# Mutating an antibody against a Nocardioides GH26 domain-containing protein

The antibody Fv in this tutorial covers a surface of helices and loops, where tryptophans, prolines and leucines lie among acidic side chains. The target is a GH26 domain-containing protein from an unclassified Nocardioides, possibly a single domain of it.

Target: MTEPWLTQLIGDLEEEFETCGIMGLYHFTWWQQIGSRPDERDLIVARAREAYAVFVQRHPEAWLGWITWPGMEPELARRADPGTELDFILDPDSSPDTPLLVLVDGTEA

Starting antibody: VH: EVQLVESGGGLVQPGGSLRLSCAASGFSILKYSMHWVRQAPGKGLEWVASINPSLGSTSYADSVKGRFTISADTSKNTAYLQMNSLRAEDTAVYYCARTMGAYYPGYPGKLLYWGQGTLVTVSS VL: DIQMTQSPSSLSASVGDRVTITCRASQSIDTALAWYQQKPGKAPKLLIYSASRLASGVPSRFSGSRSGTDFTLTISSLQPEDFATYYCQQALSYPVTFGQGTKVEIK

Predicted starting complex, target first:
């Protein structure tokens, strides 16, 4: 039996990815953090990591990259090195120049 | 199925007020930025206002700053545009629209889903 | 603020024609440009995002391209359902801005 939270999160992530061709790793946690207490952060990140593992297995066309604000444009992403540590957190106070981890749809444009 | 339904348009005198609603279904407005875009009769598209309900951030066109207020009630999955001190040049069809991606408030994004529009006529 | 200058303001064409509409940004917006189609009495519909990517369900006769701050929407073989008004929009920063529109009419 698939957990309802995982089914919901994967569905939302697949819709974002198919629609935009790119999504931030922060999408795996973003709305789980809104209204969350600080002591729930470890659970939210653990769930994001679990969802990430499921997502990349289902989407072998996806590749991990870096992008710098202000845009989430697939053409601006640069491939991350193998072994890059995954960061699922968007600091809302970070500079627009701070690189973000993204998944990019590798299917031909 | 994503749908956006605007309501609350009508005839109003200059200086009057009107509140528009945008009822959303098929998605949570908490996840997206919501926009109001207007189109005067026979004219092009003009952006009016945006809200990101999750961050509480808003943006306004200069032509409406201080007169219009965008808001959202996530429990009703509805965005609102409160229009005060209305002028003849505010006459337009008002569309609400949802961004393509779930998004960050500094980036307006592309507008994938649009409602059918509601007409506001400001006339003596 | 980023201004979008769209041309032409209107054009007449026949079914089967190749149609080209241009949009120029007043400053760099990278690929953060969208194209919309609007038919009379209807809401706009997203056609192209990220300058060149087709939105879901949009026919392959539509294409977008970029050269610097100049953007082009092309319809390779105009169909009867393509007679409409087309708008570009920069998607990079607030305030959101649109081009003034290009009306494509039947000849």
């Amino acid at each position: 039996m698939t957990e309802p939270w995982l089914t919901q999160l994967i569905g939302d992530l697949e819709e974002e990815f198919e629609t935009c061709g790119i999504m931030g790793l922060y999408h795996f946690t973003w709305w789980q953090q809104i209204g969350s207490r600080p002591d729930e952060r470890d659970l939210i990140v653990a769930r994001a990591r679990e969802a990430y593992a499921v997502f990349v297995q289902r989407h072998p066309e996806a590749w991990l990259g870096w992008i710098t604000w202000p845009g989430m444009e697939p053409e601006l992403a640069r491939r991350a090195d193998p072994g890059t540590e995954l960061d699922f957190i968007l600091d809302p106070d970070s500079s627009p120049d701070t690189p973000l981890l993204v998944l990019v749809d590798g299917t031909e444009a | 199925e994503v749908q956006l339904v605007e309501s609350g348009g009508g005839l109003v005198q200059p200086g009057g007020s009107l509140r528009l609603s945008c009822a959303a279904s098929g998605f949570s407005i908490l996840k997206y930025s919501m926009h109001w875009v207007r189109q005067a009769p026979g004219k092009g598209l003009e952006w009016v206002a945006s809200i990101n309900p999750s961050l509480g951030s808003t943006s306004y066109a200069d032509s409406v700053k201080g007169r219009f207020t965008i808001s959202a009630d996530t429990s009703k999955n509805t965005a609102y545009l409160q229009m005060n001190s209305l002028r003849a040049e505010d006459t337009a069809v008002y569309y609400c629209a949802r961004t393509m991606g779930a998004y960050y408030p500094g980036y307006p994004g592309k507008l994938l889903y649009w409602g059918q529009g509601t007409l506001v006529t400001v006339s003596s | 603020d980023i201004q979008m200058t769209q041309s032409p303001s209107s054009l007449s064409a026949s079914v089967g024609d190749r149609v080209t509409i241009t949009c120029r940004a007043s400053q760099s917006i990278d690929t953060a440009l969208a194209w919309y189609q609007q038919k009379p009495g209807k809401a706009p519909k997203l056609l192209i995002y990220s300058a060149s990517r087709l939105a879901s369900g949009v026919p392959s006769r539509f294409s977008g391209s970029r050269s610097g701050t100049d953007f082009t929407l092309t319809i390779s073989s105009l169909q009867p359902e393509d007679f409409a008004t087309y708008y570009c929009q920069q998607a990079l920063s607030y305030p959101v801005t649109f081009g003034q529109g290009t009306k494509v009419e039947i000849k």

Every structure and binding effect here is computed, not measured. Numbering is sequential along each chain, and each step is compared with the baseline, the best design so far.

## Step 1: heavy-chain K31F

In CDR-H1, K31 forms a salt bridge with target D12 and rests on target W31. With phenylalanine there, the antibody is expected to be a stronger binder.

F31 packs against target W30, W31 and I34, and its backbone hydrogen-bonds to W30. Covering this hydrophobic patch probably outweighs the lost charge pair. K31F joins the baseline.

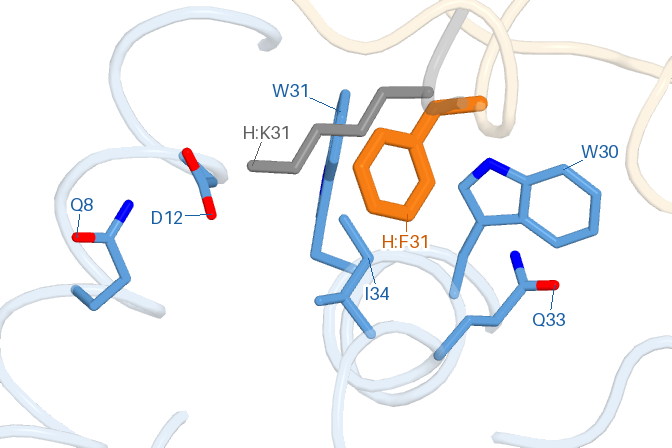
Heavy-chain K31F, with the old side chain gray, the new one orange, and target residues including D12, W30 and W31 blue. In every panel, a dashed line is a polar contact in that particular model; the text follows the consensus of the predictions, so the two can differ.

## Step 2: heavy-chain G101K/Y104R

In CDR-H3, G101 grazes target E16 and C20, while Y104 lies against target Y26, G71, M72 and L100. A far weaker binder is expected.

No reliable pose emerges. Crowding at 101 or a charge in the hydrophobic site at 104 could be responsible.

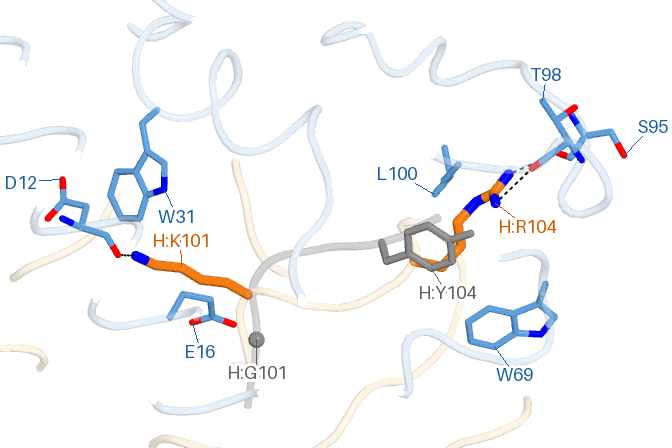
Heavy-chain G101K/Y104R with target E16, W69 and L100.

## Step 3: heavy-chain A102S

A102 of CDR-H3 touches target H27 and W31, and its backbone hydrogen-bonds to target E16. The serine variant is expected to bind more weakly.

S102 adds hydrogen bonds to target H27 and W30, but those from heavy-chain S54 and Y103 to target Q33 and Y26 disappear. A hydroxyl may be costly to accommodate among these rings.

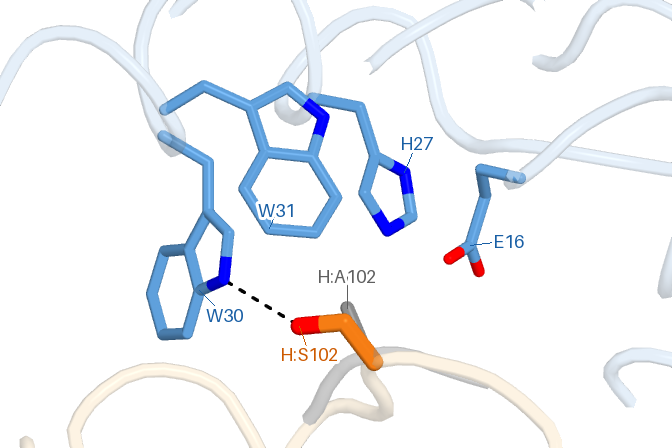
Heavy-chain A102S with target E16, H27, W30 and W31.

## Step 4: heavy-chain G101Y/Y103K

G101 sits near target E16 and C20; Y103 leans on target W30 and hydrogen-bonds through its backbone to target Y26. Predicted binding is much weaker.

The complex cannot be placed with confidence. Added bulk at 101 and the missing ring at 103 are both plausible causes.

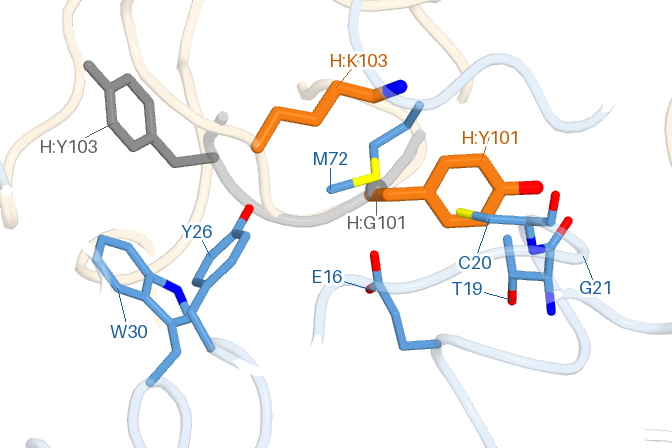
Heavy-chain G101Y/Y103K overlaid on the baseline pose, with target E16, C20, Y26 and W30.

## Step 5: heavy-chain G106S/light-chain S50M

G106 in CDR-H3 brushes target W69, and S50 in CDR-L2 hydrogen-bonds to target E73. This pair is expected to make a far weaker binder.

The pose is uncertain. Methionine cannot replace serine's hydroxyl bond, which may matter, but neither mutation is tested alone.

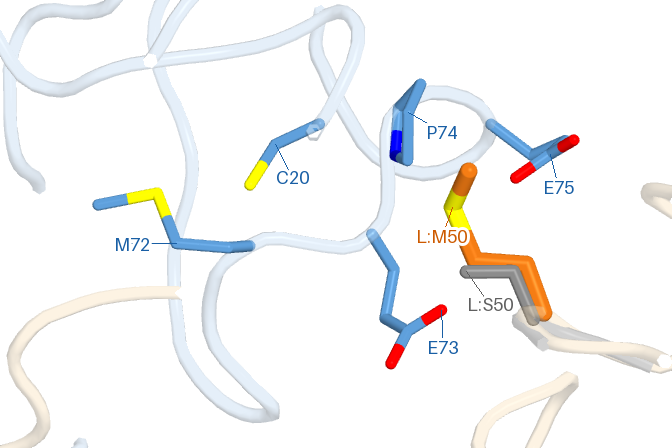
Light-chain S50M overlaid on the baseline pose, with target M72, E73 and P74.

## Step 6: heavy-chain F31V/light-chain D30Y

F31 covers target W30, W31 and I34, while D30 in CDR-L1 meets target L76. The result is expected to be a much stronger binder.

V31 keeps the tryptophan contacts and backbone hydrogen bond, and heavy-chain S28 now reaches target I34. Light-chain Y30 spans target P70 and L76, a nonpolar patch that plausibly suits a ring better than a carboxylate. The credit cannot be divided, and both mutations enter the baseline.

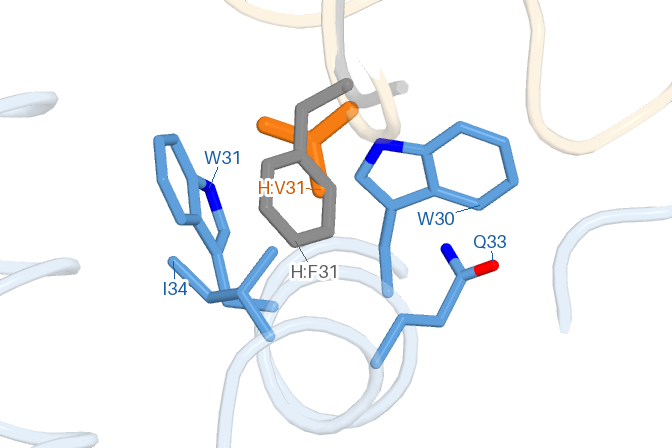
Heavy-chain F31V with target W30, W31, Q33 and I34.

## Step 7: heavy-chain A102R/light-chain A32K

A102 contacts target E16 and W31, and A32 in CDR-L1 abuts target E73. Expected binding falls sharply.

No dependable pose is found. Although both positive charges have glutamates nearby, the long side chains may not fit where alanines do.

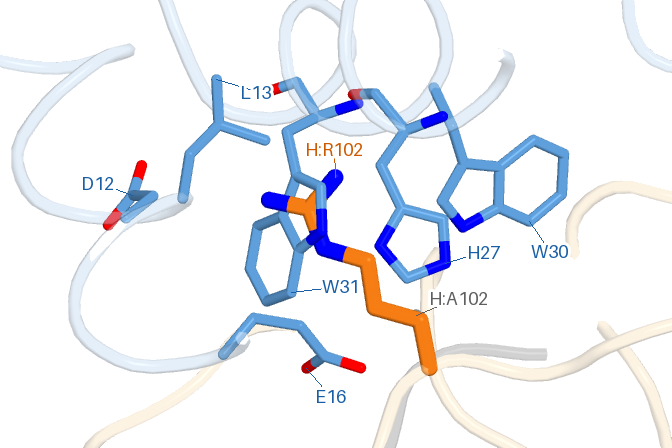
Heavy-chain A102R overlaid on the baseline pose, with target E16, H27 and W31.

## Step 8: heavy-chain Y32Q/G101N

Y32 in CDR-H1 rests on target W31, and G101 skims target E16 and C20. The variant is expected to be a far weaker binder.

Its placement is unresolved. Lost aromatic packing, the replacement of glycine, or both could explain the drop.

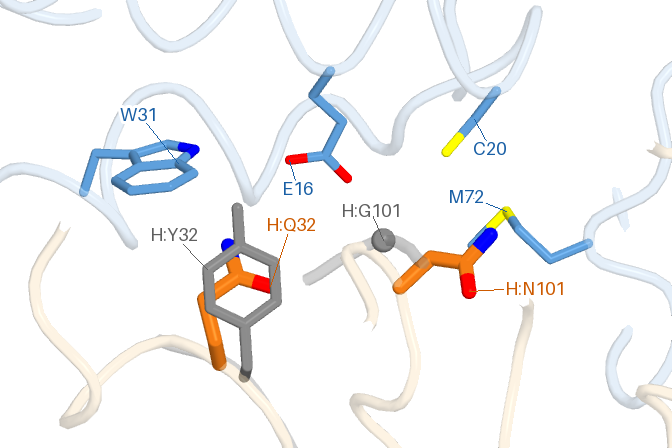
Heavy-chain Y32Q/G101N with target E16, C20 and W31.

## Step 9: heavy-chain L55A

L55 in CDR-H2 lies against target W30. With alanine, predicted binding is about the same.

A55 hardly reaches that tryptophan, suggesting that the leucine contact contributes little. The baseline keeps L55.

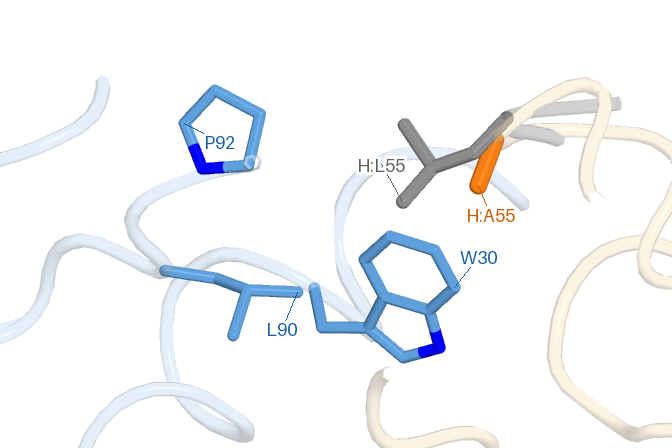
Heavy-chain L55A with target W30, L90 and P92.

## Step 10: heavy-chain G101I

G101, in light contact with target E16 and C20, now changes alone. A much weaker binder is expected.

As with the other replacements here, no trustworthy pose results. The loop probably needs glycine's small size or backbone freedom, so sparse contacts need not mean spare room.

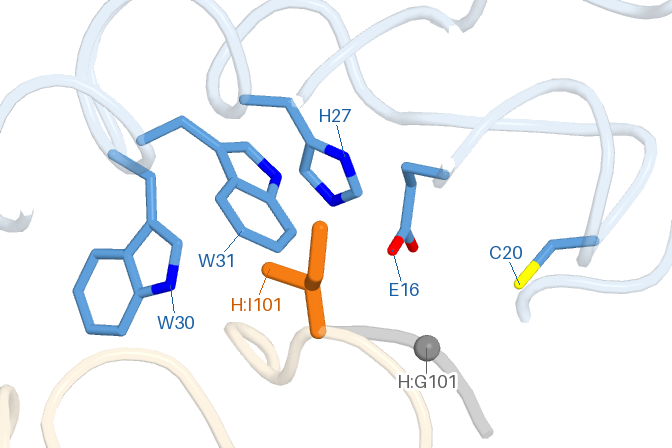
Heavy-chain G101I overlaid on the baseline pose, with target E16, C20 and H27.

## Step 11: heavy-chain A102F

A102 sits against target W31, its backbone bonded to target E16. Phenylalanine is expected to weaken binding greatly.

F102 keeps that bond but packs against target H27 instead of W31. Target W30 loses its hydrogen bond with heavy-chain V31 and its packing with heavy-chain N52 and S54. The ring seems to push the neighboring loops out of place.

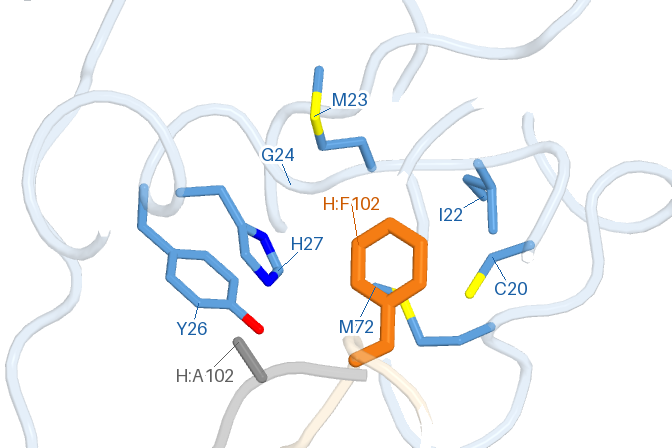
Heavy-chain A102F, with the baseline overlaid on the new pose, beside target Y26, H27 and M72.

## Step 12: heavy-chain P105Y

P105 in CDR-H3 nestles against target L90 and P92. This mutation is expected to give a weaker binder.

Y105 reaches target L90, S94 and L100, while heavy-chain Y107 loses target M72 and its hydrogen bond to target E73. Proline's rigidity may help position the rest of the loop.

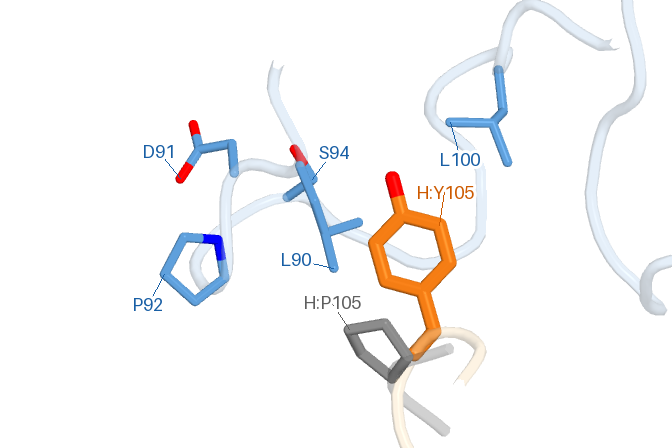
Heavy-chain P105Y with target L90, P92, S94 and L100.

## Step 13: heavy-chain A102S/Y107P

A102 meets target E16 and W31; Y107 covers target W69, G71 and M72 and hydrogen-bonds to target E73. Binding is predicted to be far weaker.

There is no convincing pose to inspect. A102S alone costs less on an earlier baseline, so losing the tyrosine's ring and hydroxyl probably adds to the damage.

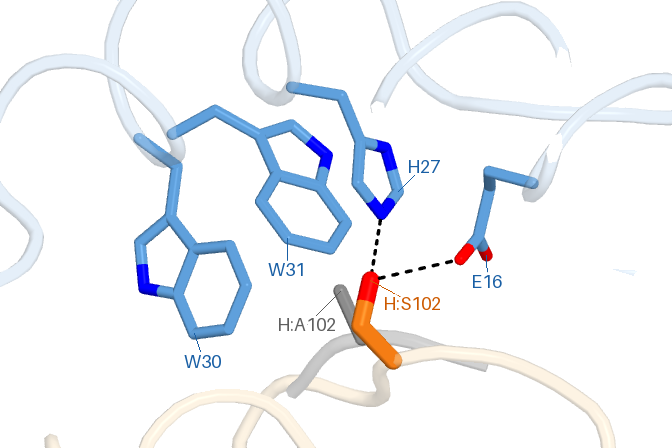
Heavy-chain A102S beside target E16, H27, W30 and W31.

## Step 14: heavy-chain S54I/Y104M

S54 in CDR-H2 touches target W30 and hydrogen-bonds to target Q33. Y104 now lies among target Y26, W69, L90 and L100. A weaker binder is expected from this pair.

I54 keeps its neighbors without the hydrogen bond, and M104 contacts target W69 and M72. Either the missing bond or the altered packing could account for the decline.

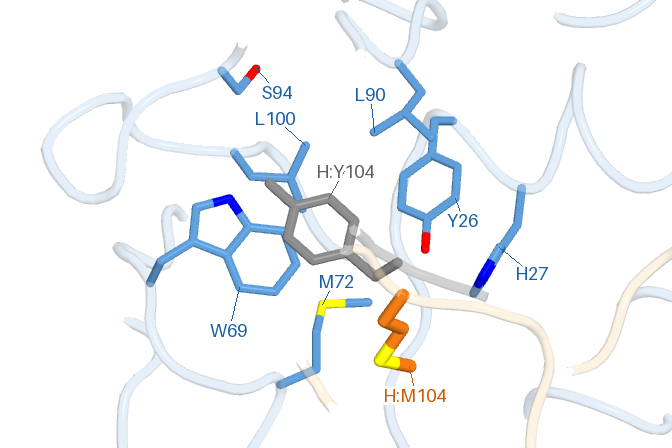
Heavy-chain Y104M with target Y26, W69, M72 and L90.

## Step 15: heavy-chain Y104I/G106F

Y104 contacts target Y26, W69, L90 and L100, whereas G106 only grazes target W69. Expected binding is essentially unchanged.

I104 touches target W69 and M72, and F106 spreads over target W69, S94, S95 and P96. New packing at 106 may offset a loss at 104. Neither mutation is kept.

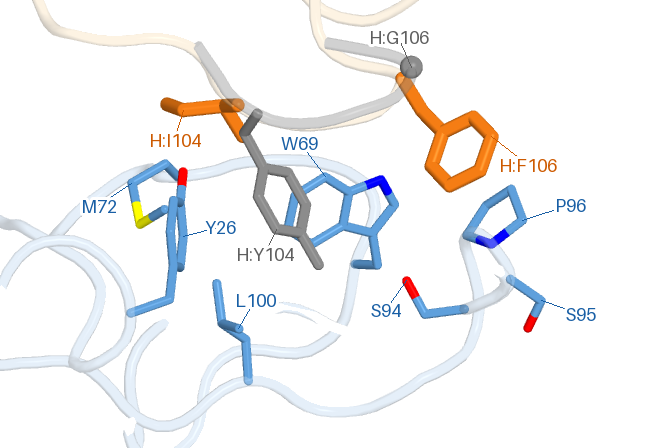
Heavy-chain Y104I/G106F with target W69, M72, S94 and P96.

## Step 16: heavy-chain Y104L/L112Y

Y104 occupies the same hydrophobic site, and L112 in CDR-H3 just reaches target T19. The variant is expected to bind about as well as the baseline, which stays.

L104 packs against target Y26, G71, M72 and L100, and Y112 remains marginal. Leucine appears able to stand in for the ring, at least in this pairing.

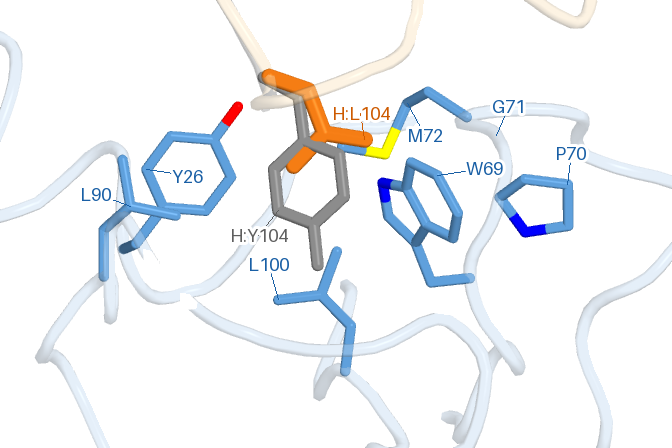
Heavy-chain Y104L with target Y26, G71, M72 and L100.

## Step 17: heavy-chain S54K

S54 rests on target W30 and hydrogen-bonds to target Q33. Lysine is expected to make a weaker binder.

K54 bonds to the backbone of target W30 instead, and heavy-chain S28 and L30 lose target I34. Like the isoleucine variant, this suggests that a small partner for the glutamine fits better.

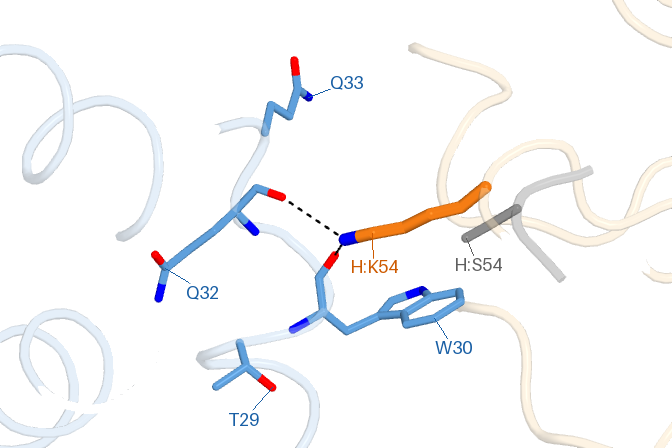
Heavy-chain S54K with target W30 and Q33.

## What this target wants from a binder

The best design comes from step 6. It differs from the start by heavy-chain K31V and light-chain D30Y and is expected to be a much stronger binder.

Final antibody: VH: EVQLVESGGGLVQPGGSLRLSCAASGFSILVYSMHWVRQAPGKGLEWVASINPSLGSTSYADSVKGRFTISADTSKNTAYLQMNSLRAEDTAVYYCARTMGAYYPGYPGKLLYWGQGTLVTVSS VL: DIQMTQSPSSLSASVGDRVTITCRASQSIYTALAWYQQKPGKAPKLLIYSASRLASGVPSRFSGSRSGTDFTLTISSLQPEDFATYYCQQALSYPVTFGQGTKVEIK

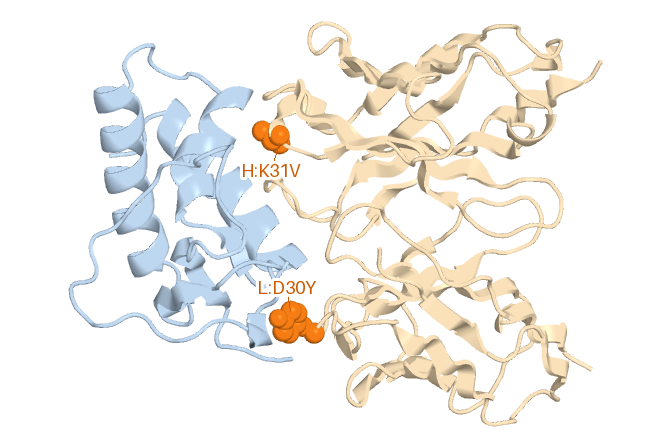
The final complex, with the target pale blue, the antibody pale orange, and side chains that differ from the start as orange spheres.

The predictions favor a hydrophobic residue at heavy-chain 31 against target W30 and W31, with valine there and tyrosine at light-chain 30, over target P70 and L76, as the best combination tried.

In heavy-chain CDR-H3, they favor small G101 and A102, rigid P105, and tyrosine or possibly leucine at 104. Heavy-chain S54 is preferred beside target Q33, while heavy-chain 55 tolerates alanine. Heavy-chain Y103 and Y107 and light-chain S50 also seem worth keeping, although that evidence comes from paired mutations. The salt bridges from heavy-chain K110 to target E73 and from light-chain R53 to target E75 and E108 remain untested.

The predictions argue against bulk at heavy-chain 101 and 102, and against adding positive charge merely because the target is acidic: every variant that introduces lysine or arginine is expected to bind more weakly.